The target is an SRPBCC domain-containing protein.

Target sequence: MPSIRQQINIAAPTRVIWNLLTTAEGWTHWWAEEARLEPRSGGRIVLTIEGDDGEPIEERGVFHEIRPTRKLEIAWDSTSPAKTRGTRVQLTISRDGDEARLALIHSGGGILDDEEARAALEREWRSALRALRSHLESGSG

Starting nanobody, numbered sequentially along the chain: QLQLVESGGGLVQAGGSMRLSCAASRNIILAFMGWHRQAPGKQRELVAKIEDEEINYADSVKGRFTISRDNTKNTVYLQMNSLKVEDTAVYYCAAQRYFTTYEYWGQGTQVTVSS

This is the structural model for those sequences.
């Protein structure tokens, strides 16, 4: 089954990246307009994102797995209004020398079975990861 | 919702230079950022764009205008040199994300080139 796999190296400590991924403010720097989340296994996550008509829509899901400073997995509800409904996102943080590596896997069928949509979403994730890096590196100097 | 904030317009003499800026309200890299203009009594026309890594200019501004992007600020610039009276227009910033089809527009900034 098709998936999106992306990674990026960031000149920031792993704990700083983890904090960005586990706070509402953090999600607004790279992916969402607004966020609400309970970062624990079984906790809810709700992101306000832009729909195809420019109106805000909710990307709603649950944390399936969380390993502090190392890994989180989000399963998007099948009833979510977002095009990513029913898919899963896995984010993994590891050390790579003096830098951290952030890896993303987006899988689970649905919109990802559409080649054009998957390619567009992959570019959106790549853009978001670069924005996340820019945010963290510009603050650290 | 994503907003585009334009700045830099105004009055300038023919032959002069001016730099327009357009910043996105969120820190994300957009698939498309560019400039359009609408002169009095005319249709809005594309002036310059950056789409992914590709830059395009309208024939009427080639060699005089330069578009550039600062991804750390998610801002696009339009450097306008050797300005002509026919460059007088309202200049609009436009942008689009990769995964949505919605096109965002700024409010427009007036550029007036006097002889």
């Amino acid at each position: 089954m098709p998936s999106i796999r992306q990674q990026i190296n960031i000149a920031a400590p792993t704990r700083v990246i983890w904090n960005l991924l586990t706070t509402a403010e953090g999600w607004t720097h790279w992916w969402a307009e607004e966020a609400r989340l309970e970062p624990r296994s079984g906790g809810r996550i709700v992101l306000t994102i832009e729909g195809d008509d420019g109106e805000p829509i909710e990307e709603r899901g649950v944390f399936h797995e969380i390993r502090p400073t190392r890994k989180l997995e989000i399963a998007w509800d099948s009833t979510s209004p977002a095009k990513t409904r029913g898919t899963r996102v896995q984010l993994t943080i590891s050390r790579d020398g003096d830098e951290a590596r952030l890896a993303l896997i987006h899988s689970g069928g649905g919109i990802l079975d559409d080649e054009e949509a998957r390619a567009a979403l992959e570019r959106e994730w790549r853009s978001a990861l670069r924005a996340l890096r820019s945010h963290l590196e510009s603050g650290s100097g | 919702q994503l907003q585009l904030v334009e700045s830099g317009g105004g009055l300038v003499q023919a032959g002069g230079s001016m730099r327009l800026s357009c910043a996105a309200s969120r820190n994300i890299i957009l698939a498309f950022m560019g400039w359009h203009r609408q002169a009095p009594g005319k249709q809005r026309e594309l002036v310059a764009k950056i789409e992914d890594e590709e830059i395009n200019y309208a024939d009427s501004v080639k060699g005089r205008f330069t578009i550039s992007r600062d991804n750390t600020k998610n801002t696009v610039y339009l450097q306008m040199n050797s300005l002509k009276v026919e460059d007088t227009a309202v200049y609009y910033c436009a942008a689009q994300r990769y995964f949505t089809t919605y096109e965002y527009w700024g409010q427009g900034t007036q550029v007036t080139v006097s002889s």

Every structure and binding outcome here was computed, not measured.

## Mutant 1

Taken together, isoleucine 29 to threonine, leucine 30 to isoleucine, arginine 97 to lysine and tyrosine 102 to leucine were predicted to strongly disfavor binding. In the parent sequence, CDR1's Ile29 contacted target Ser127 and Arg130, while Leu30 had no steady partner. In CDR3, Arg97 formed salt bridges with target Glu50 and Glu124, and Tyr102 lay against target Asp53 and Gly54. The mutant could not be placed reliably and was dropped, with no single substitution to blame.

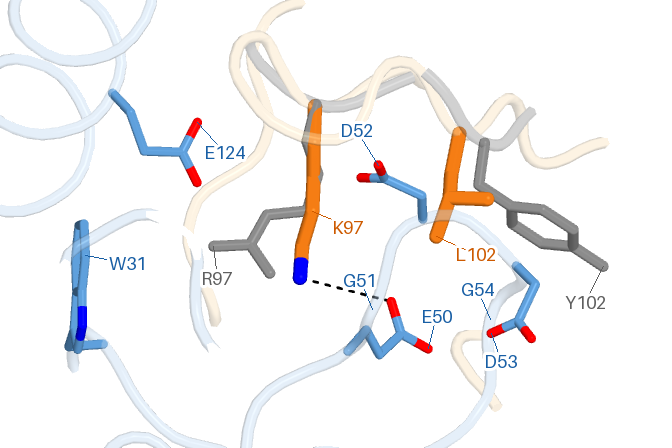
Tyrosine 102 to leucine and arginine 97 to lysine (old side chains gray, new orange), with target residues including Glu50, Asp53 and Glu124 in blue. Here and below, any dashes link polar atoms that lie close in one sampled model; the description keeps to bonds found in a majority of the models.

## Mutant 2

The predicted effect of tyrosine 98 to threonine was much weaker binding. This CDR3 tyrosine had rested on the target helix at Arg123, Glu124 and Ser127. No convincing pose emerged with threonine, which was probably too small to replace the ring. The parent sequence stood.

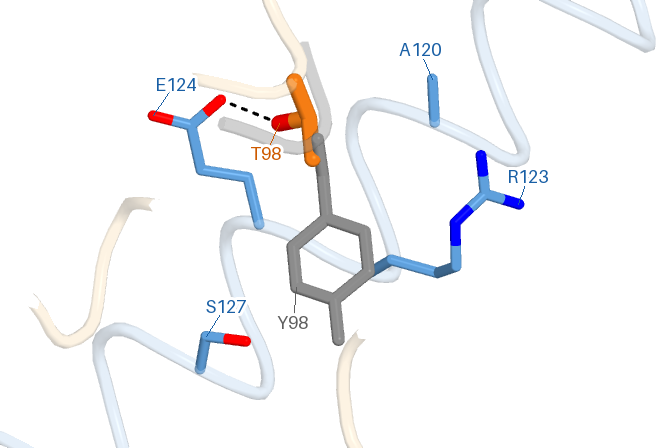
Tyrosine 98 to threonine, with target Arg123, Glu124 and Ser127.

## Mutant 3

When tyrosine 98 to phenylalanine was applied, modelled binding strengthened greatly. The nanobody shifted, carrying the ring along the target helix to Ser127, Ala128 and Ala131. Binder Ile29 and Phe99 reached target Trp30 and Trp31, respectively, and binder Asp52 switched its salt bridge from target Arg123 to Arg130. Removing the hydroxyl presumably let the ring settle on the nonpolar alanines. This became the parent sequence.

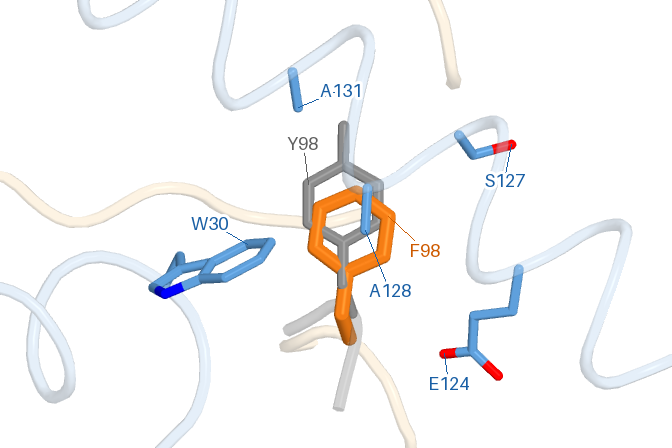
Tyrosine 98 to phenylalanine near target Ser127, Ala128 and Ala131, the old binder superposed on the new pose.

## Mutant 4

The substitutions were asparagine 27 to tyrosine, aspartate 52 to leucine, threonine 100 to lysine and threonine 101 to histidine. The predicted hold was far looser, and none was kept. Asn27 had only grazed target His29, but CDR2's Asp52 had paired with target Arg130, and both threonines had hydrogen-bonded to the target's Glu50–Asp52 stretch. Those polar contacts may have suffered, though there was no reliable pose to inspect.

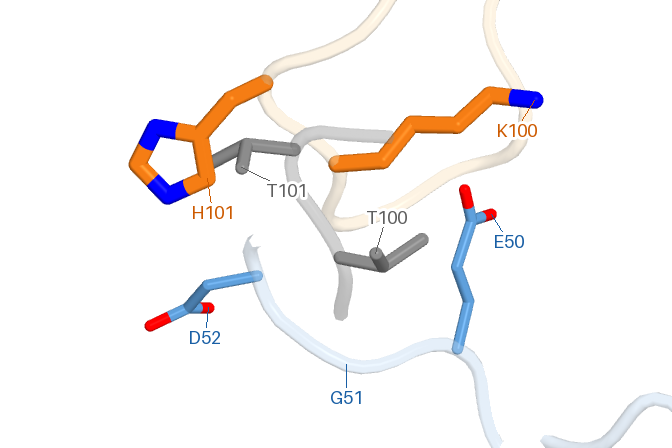
Threonine 100 to lysine and threonine 101 to histidine, with target Glu50, Gly51 and Asp52.

## Mutant 5

Threonine 100 to serine sharply reduced computed affinity and was discarded. Thr100 had hydrogen-bonded to the backbone of target Glu50 and Gly51 while leaning on Glu50. Serine keeps the hydroxyl, so the missing methyl may have supplied packing or steadied CDR3, but the mutant's placement was too uncertain to tell.

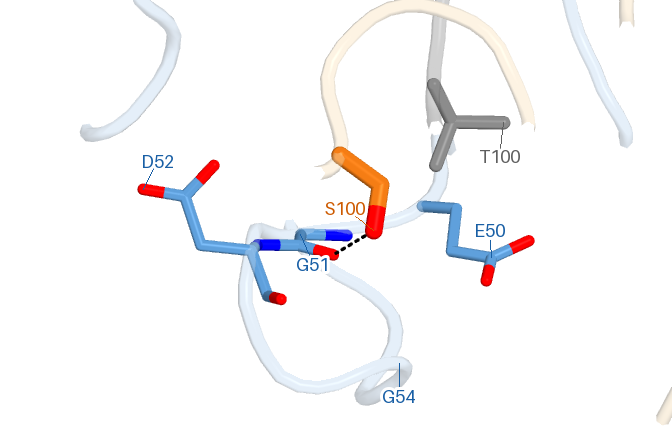
Threonine 100 to serine, with target Glu50 and Gly51.

## Mutant 6

With asparagine 27 to leucine, phenylalanine 98 to methionine, threonine 100 to tyrosine and tyrosine 104 to asparagine, predicted binding weakened. The pose moved, and Tyr100 found target Ile49, Ile57 and Lys83, but Leu27 and Met98 only brushed the surface. Position 104 lost its hydrogen bonds to target Glu33 and Glu50, and binder Phe99 left target Trp31 and Trp125. The losses apparently outweighed the gains, and the parent sequence stayed.

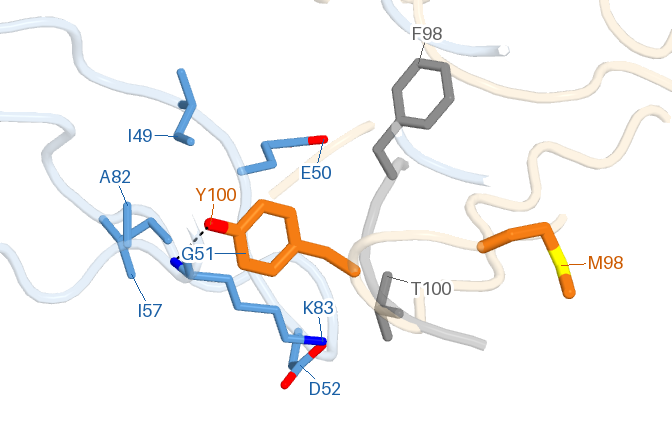
Threonine 100 to tyrosine and phenylalanine 98 to methionine, superposed in the new pose, with target Ile49, Ile57 and Lys83.

## Mutant 7

As a set, alanine 31 to proline, methionine 33 to leucine, glutamine 96 to arginine and phenylalanine 98 to tyrosine appeared to disfavor binding in the model, and were not retained. Pro31 scarcely reached the target, and Leu33 and Arg96 had no steady partners. Tyr98 returned to target Arg123, while binder Ile29 and Phe99 lost target Trp30 and Trp31. This largely reversed mutant 3's shift, which points to the restored hydroxyl.

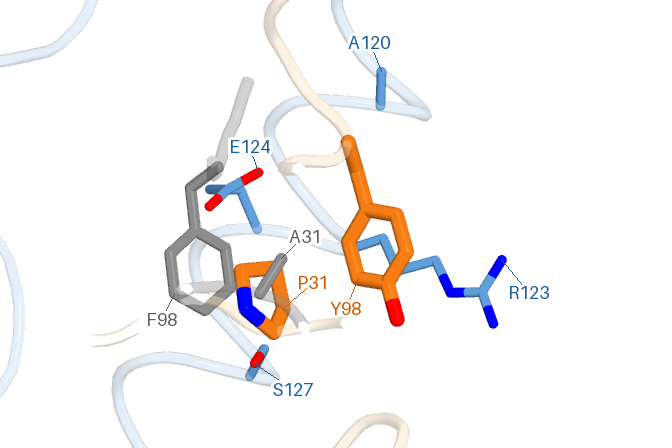
Phenylalanine 98 to tyrosine and alanine 31 to proline, superposed in the new pose, with target Arg123, Glu124 and Ser127.

## Mutant 8

The expected effect of isoleucine 28 to valine was neither stronger nor weaker binding. In CDR1, Ile28 had skimmed target Thr28 and His29, and valine settled against His29. Either branched hydrophobic residue seemed adequate, and the parent sequence kept isoleucine.

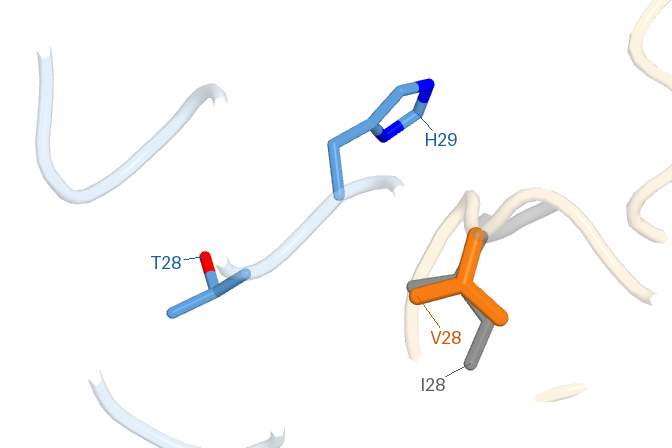
Isoleucine 28 to valine, with target Thr28 and His29.

## Mutant 9

When isoleucine 29 to leucine, glutamine 96 to arginine, arginine 97 to histidine and glutamate 103 to tyrosine were applied, predicted binding strengthened markedly. Where Gln96 had no steady partner, Arg96 formed a salt bridge with target Glu124. It had not done so in mutant 7, so its reach probably depends on the surrounding sequence and pose. Leu29 preserved the backbone hydrogen bond to target His29 and the packing against Trp30, Ala131 and His135. Position 97 moved from target Ala32 and Glu33 to Glu50, and Tyr103 stayed unengaged. The new charge pair plausibly helped, but the gain belongs to the whole set, which became the parent sequence.

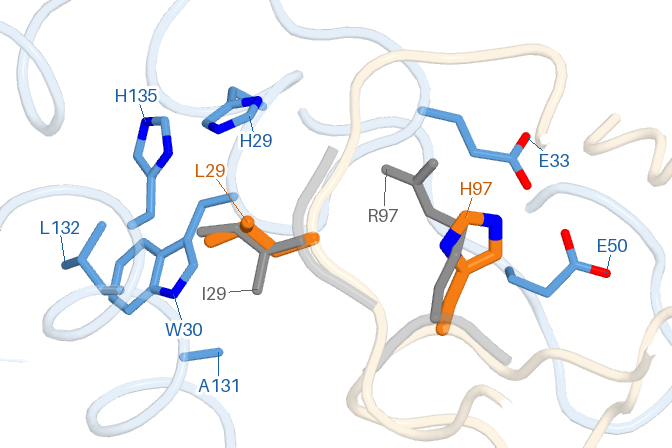
Isoleucine 29 to leucine and arginine 97 to histidine, with target His29, Trp30, Glu50 and His135.

## Mutant 10

The substitution was threonine 100 to valine, and the modelled grip was far looser. Valine touched target Ile49 but lacked the hydrogen bond to the Gly51 backbone, and in the shifted pose binder Asp52 lost target Arg130. Valine mimics threonine's shape and serine its hydroxyl, so this site seems to need both. Threonine stayed.

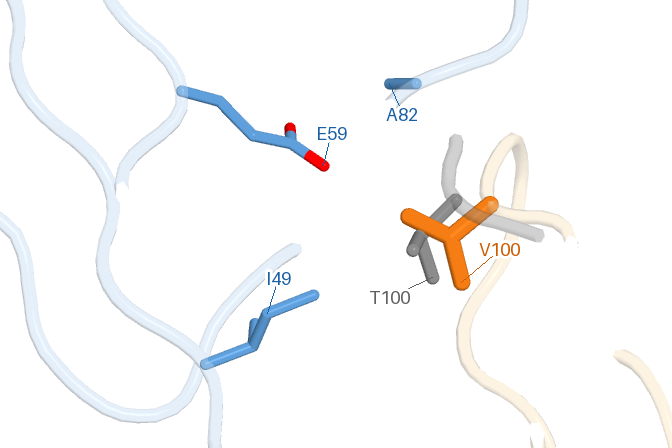
Threonine 100 to valine, superposed in the new pose, with target Ile49, Glu59 and Ala82.

## Mutant 11

Combining leucine 29 to isoleucine, phenylalanine 98 to asparagine, phenylalanine 99 to leucine and threonine 100 to serine greatly reduced predicted affinity. The two rings had covered a largely hydrophobic target patch including Trp31, Leu121, Trp125 and Ala128. Removing them probably hurt, although Ser100 had already been costly alone and no dependable pose emerged. The set was rejected.

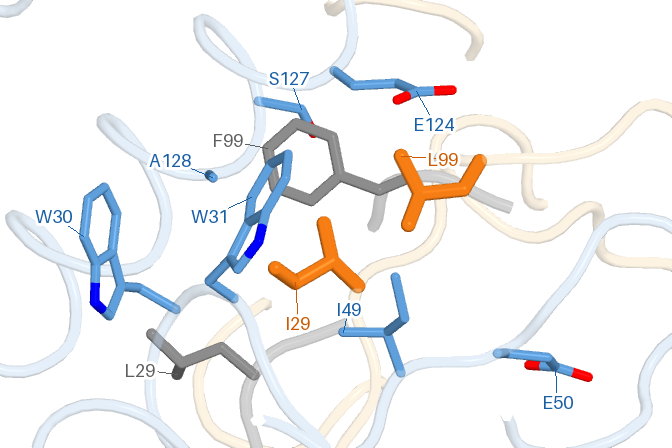
Phenylalanine 99 to leucine and leucine 29 to isoleucine, with target Trp30, Trp31 and Ala128.

## Mutant 12

With arginine 26 to phenylalanine, arginine 96 to tyrosine, phenylalanine 99 to leucine and threonine 101 to asparagine, computed binding weakened severely. Arg26 had hydrogen-bonded to the target backbone at Thr28 and Glu33, and Thr101 to target Asp52. The mutant also gave up Arg96's charge and Phe99's ring. Its pose was uncertain, the causes could not be separated, and nothing was carried forward.

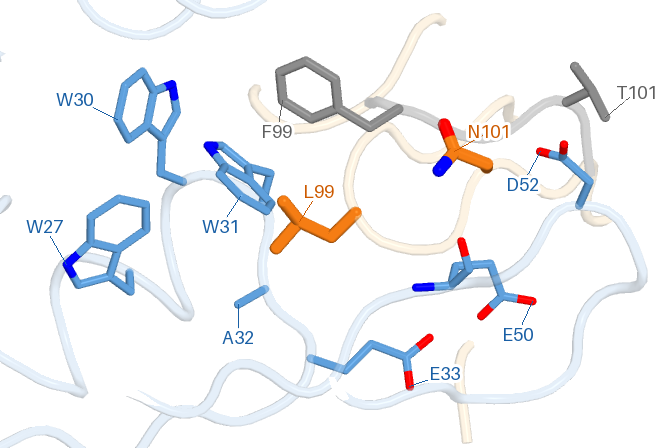
Phenylalanine 99 to leucine and threonine 101 to asparagine, overlaid on the earlier pose, with target Trp31, Glu50 and Asp52.

## Mutant 13

Taken on its own, arginine 96 to glycine was predicted to strongly disfavor binding. The salt bridge to target Glu124 vanished, and binder Ile28 and Glu53 lost target Trp31 and Arg130, respectively. This supports a role for the charge pair, though glycine may also have loosened CDR3. Arginine was retained.

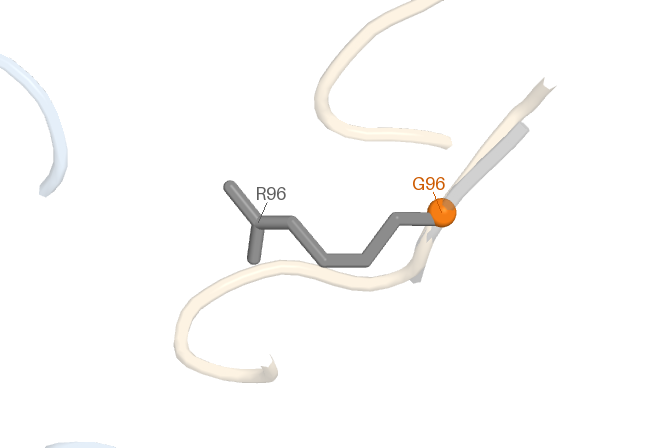
Arginine 96 to glycine, superposed in the new pose, with no target residue near enough to draw.

## Mutant 14

The predicted effect of leucine 29 to isoleucine, alanine 31 to asparagine, histidine 97 to arginine and phenylalanine 98 to tyrosine was much weaker binding. Ile29 lacked leucine's contacts with target Ala131 and His135, and Asn31 remained peripheral. Yet Arg97 paired with target Glu50, and Tyr98 stayed put, hydrogen-bonding to the target's Ser127 backbone. The contacts do not fully explain so large a loss. The parent sequence was unchanged.

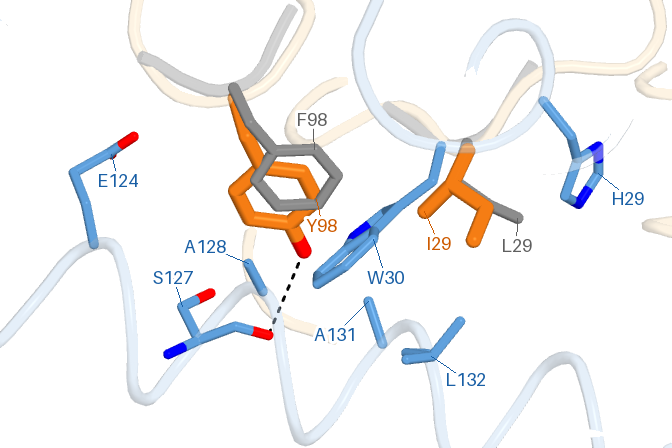
Leucine 29 to isoleucine and phenylalanine 98 to tyrosine, with target Trp30, Ser127 and Ala131.

## Mutant 15

When tyrosine 102 to tryptophan was applied, modelled binding fell steeply. Tyrosine had lain across target Glu50, Asp53 and Gly54. The indole instead reached target Ile49, Gly51, Asp52 and Ile57, and binder Gln1 and His97 lost target Gly54 and Glu50. The larger ring probably did not fit the original site, and tyrosine stayed.

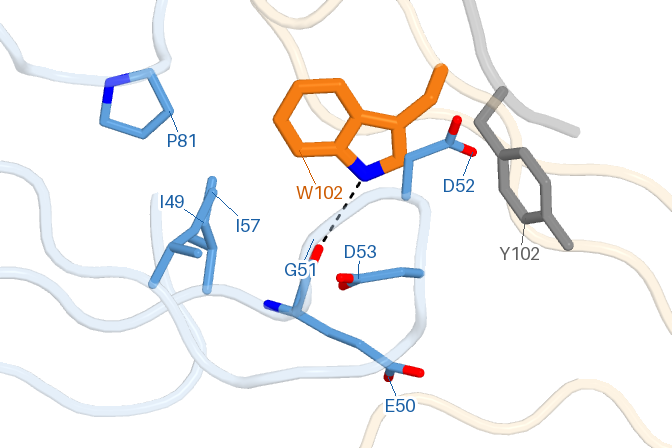
Tyrosine 102 to tryptophan, with target Ile49, Glu50 and Ile57.

## What the target wants

The best design was mutant 9, carrying Leu29, Arg96, His97, Phe98 and Tyr103: QLQLVESGGGLVQAGGSMRLSCAASRNILLAFMGWHRQAPGKQRELVAKIEDEEINYADSVKGRFTISRDNTKNTVYLQMNSLKVEDTAVYYCAARHFFTTYYYWGQGTQVTVSS

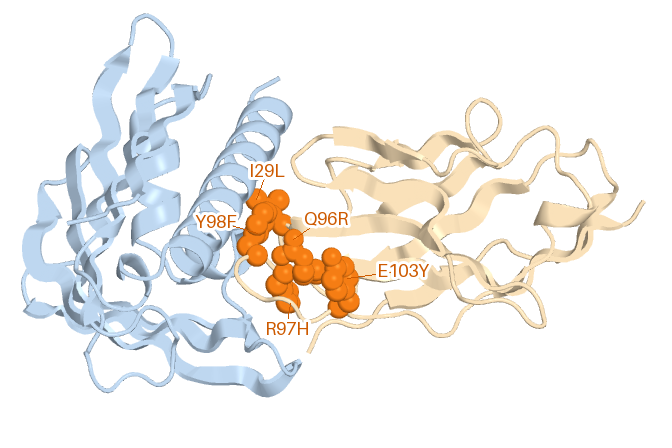
The whole complex, target pale blue and binder pale orange, with side chains that differ from the start as orange spheres.

The predictions favor a hydrophobic center, with binder Phe98 on target Ala128 and Ala131, Phe99 against target Trp31 and Trp125, and Leu29 against target Trp30 and His135. Of these positions, only 98 was varied alone.

Around that center, they favor complementary charges, with binder Arg96 facing target Glu124 and binder Asp52 facing target Arg130. Along the target's acidic Glu50–Gly54 stretch, they favor hydrogen bonds from binder Thr100, Thr101 and Tyr104, and packing from Tyr102.

They argue against tyrosine or threonine at binder position 98, serine or valine at 100, glycine at 96 and tryptophan at 102. On this surface, a single hydroxyl or methyl group was enough to change predicted binding greatly.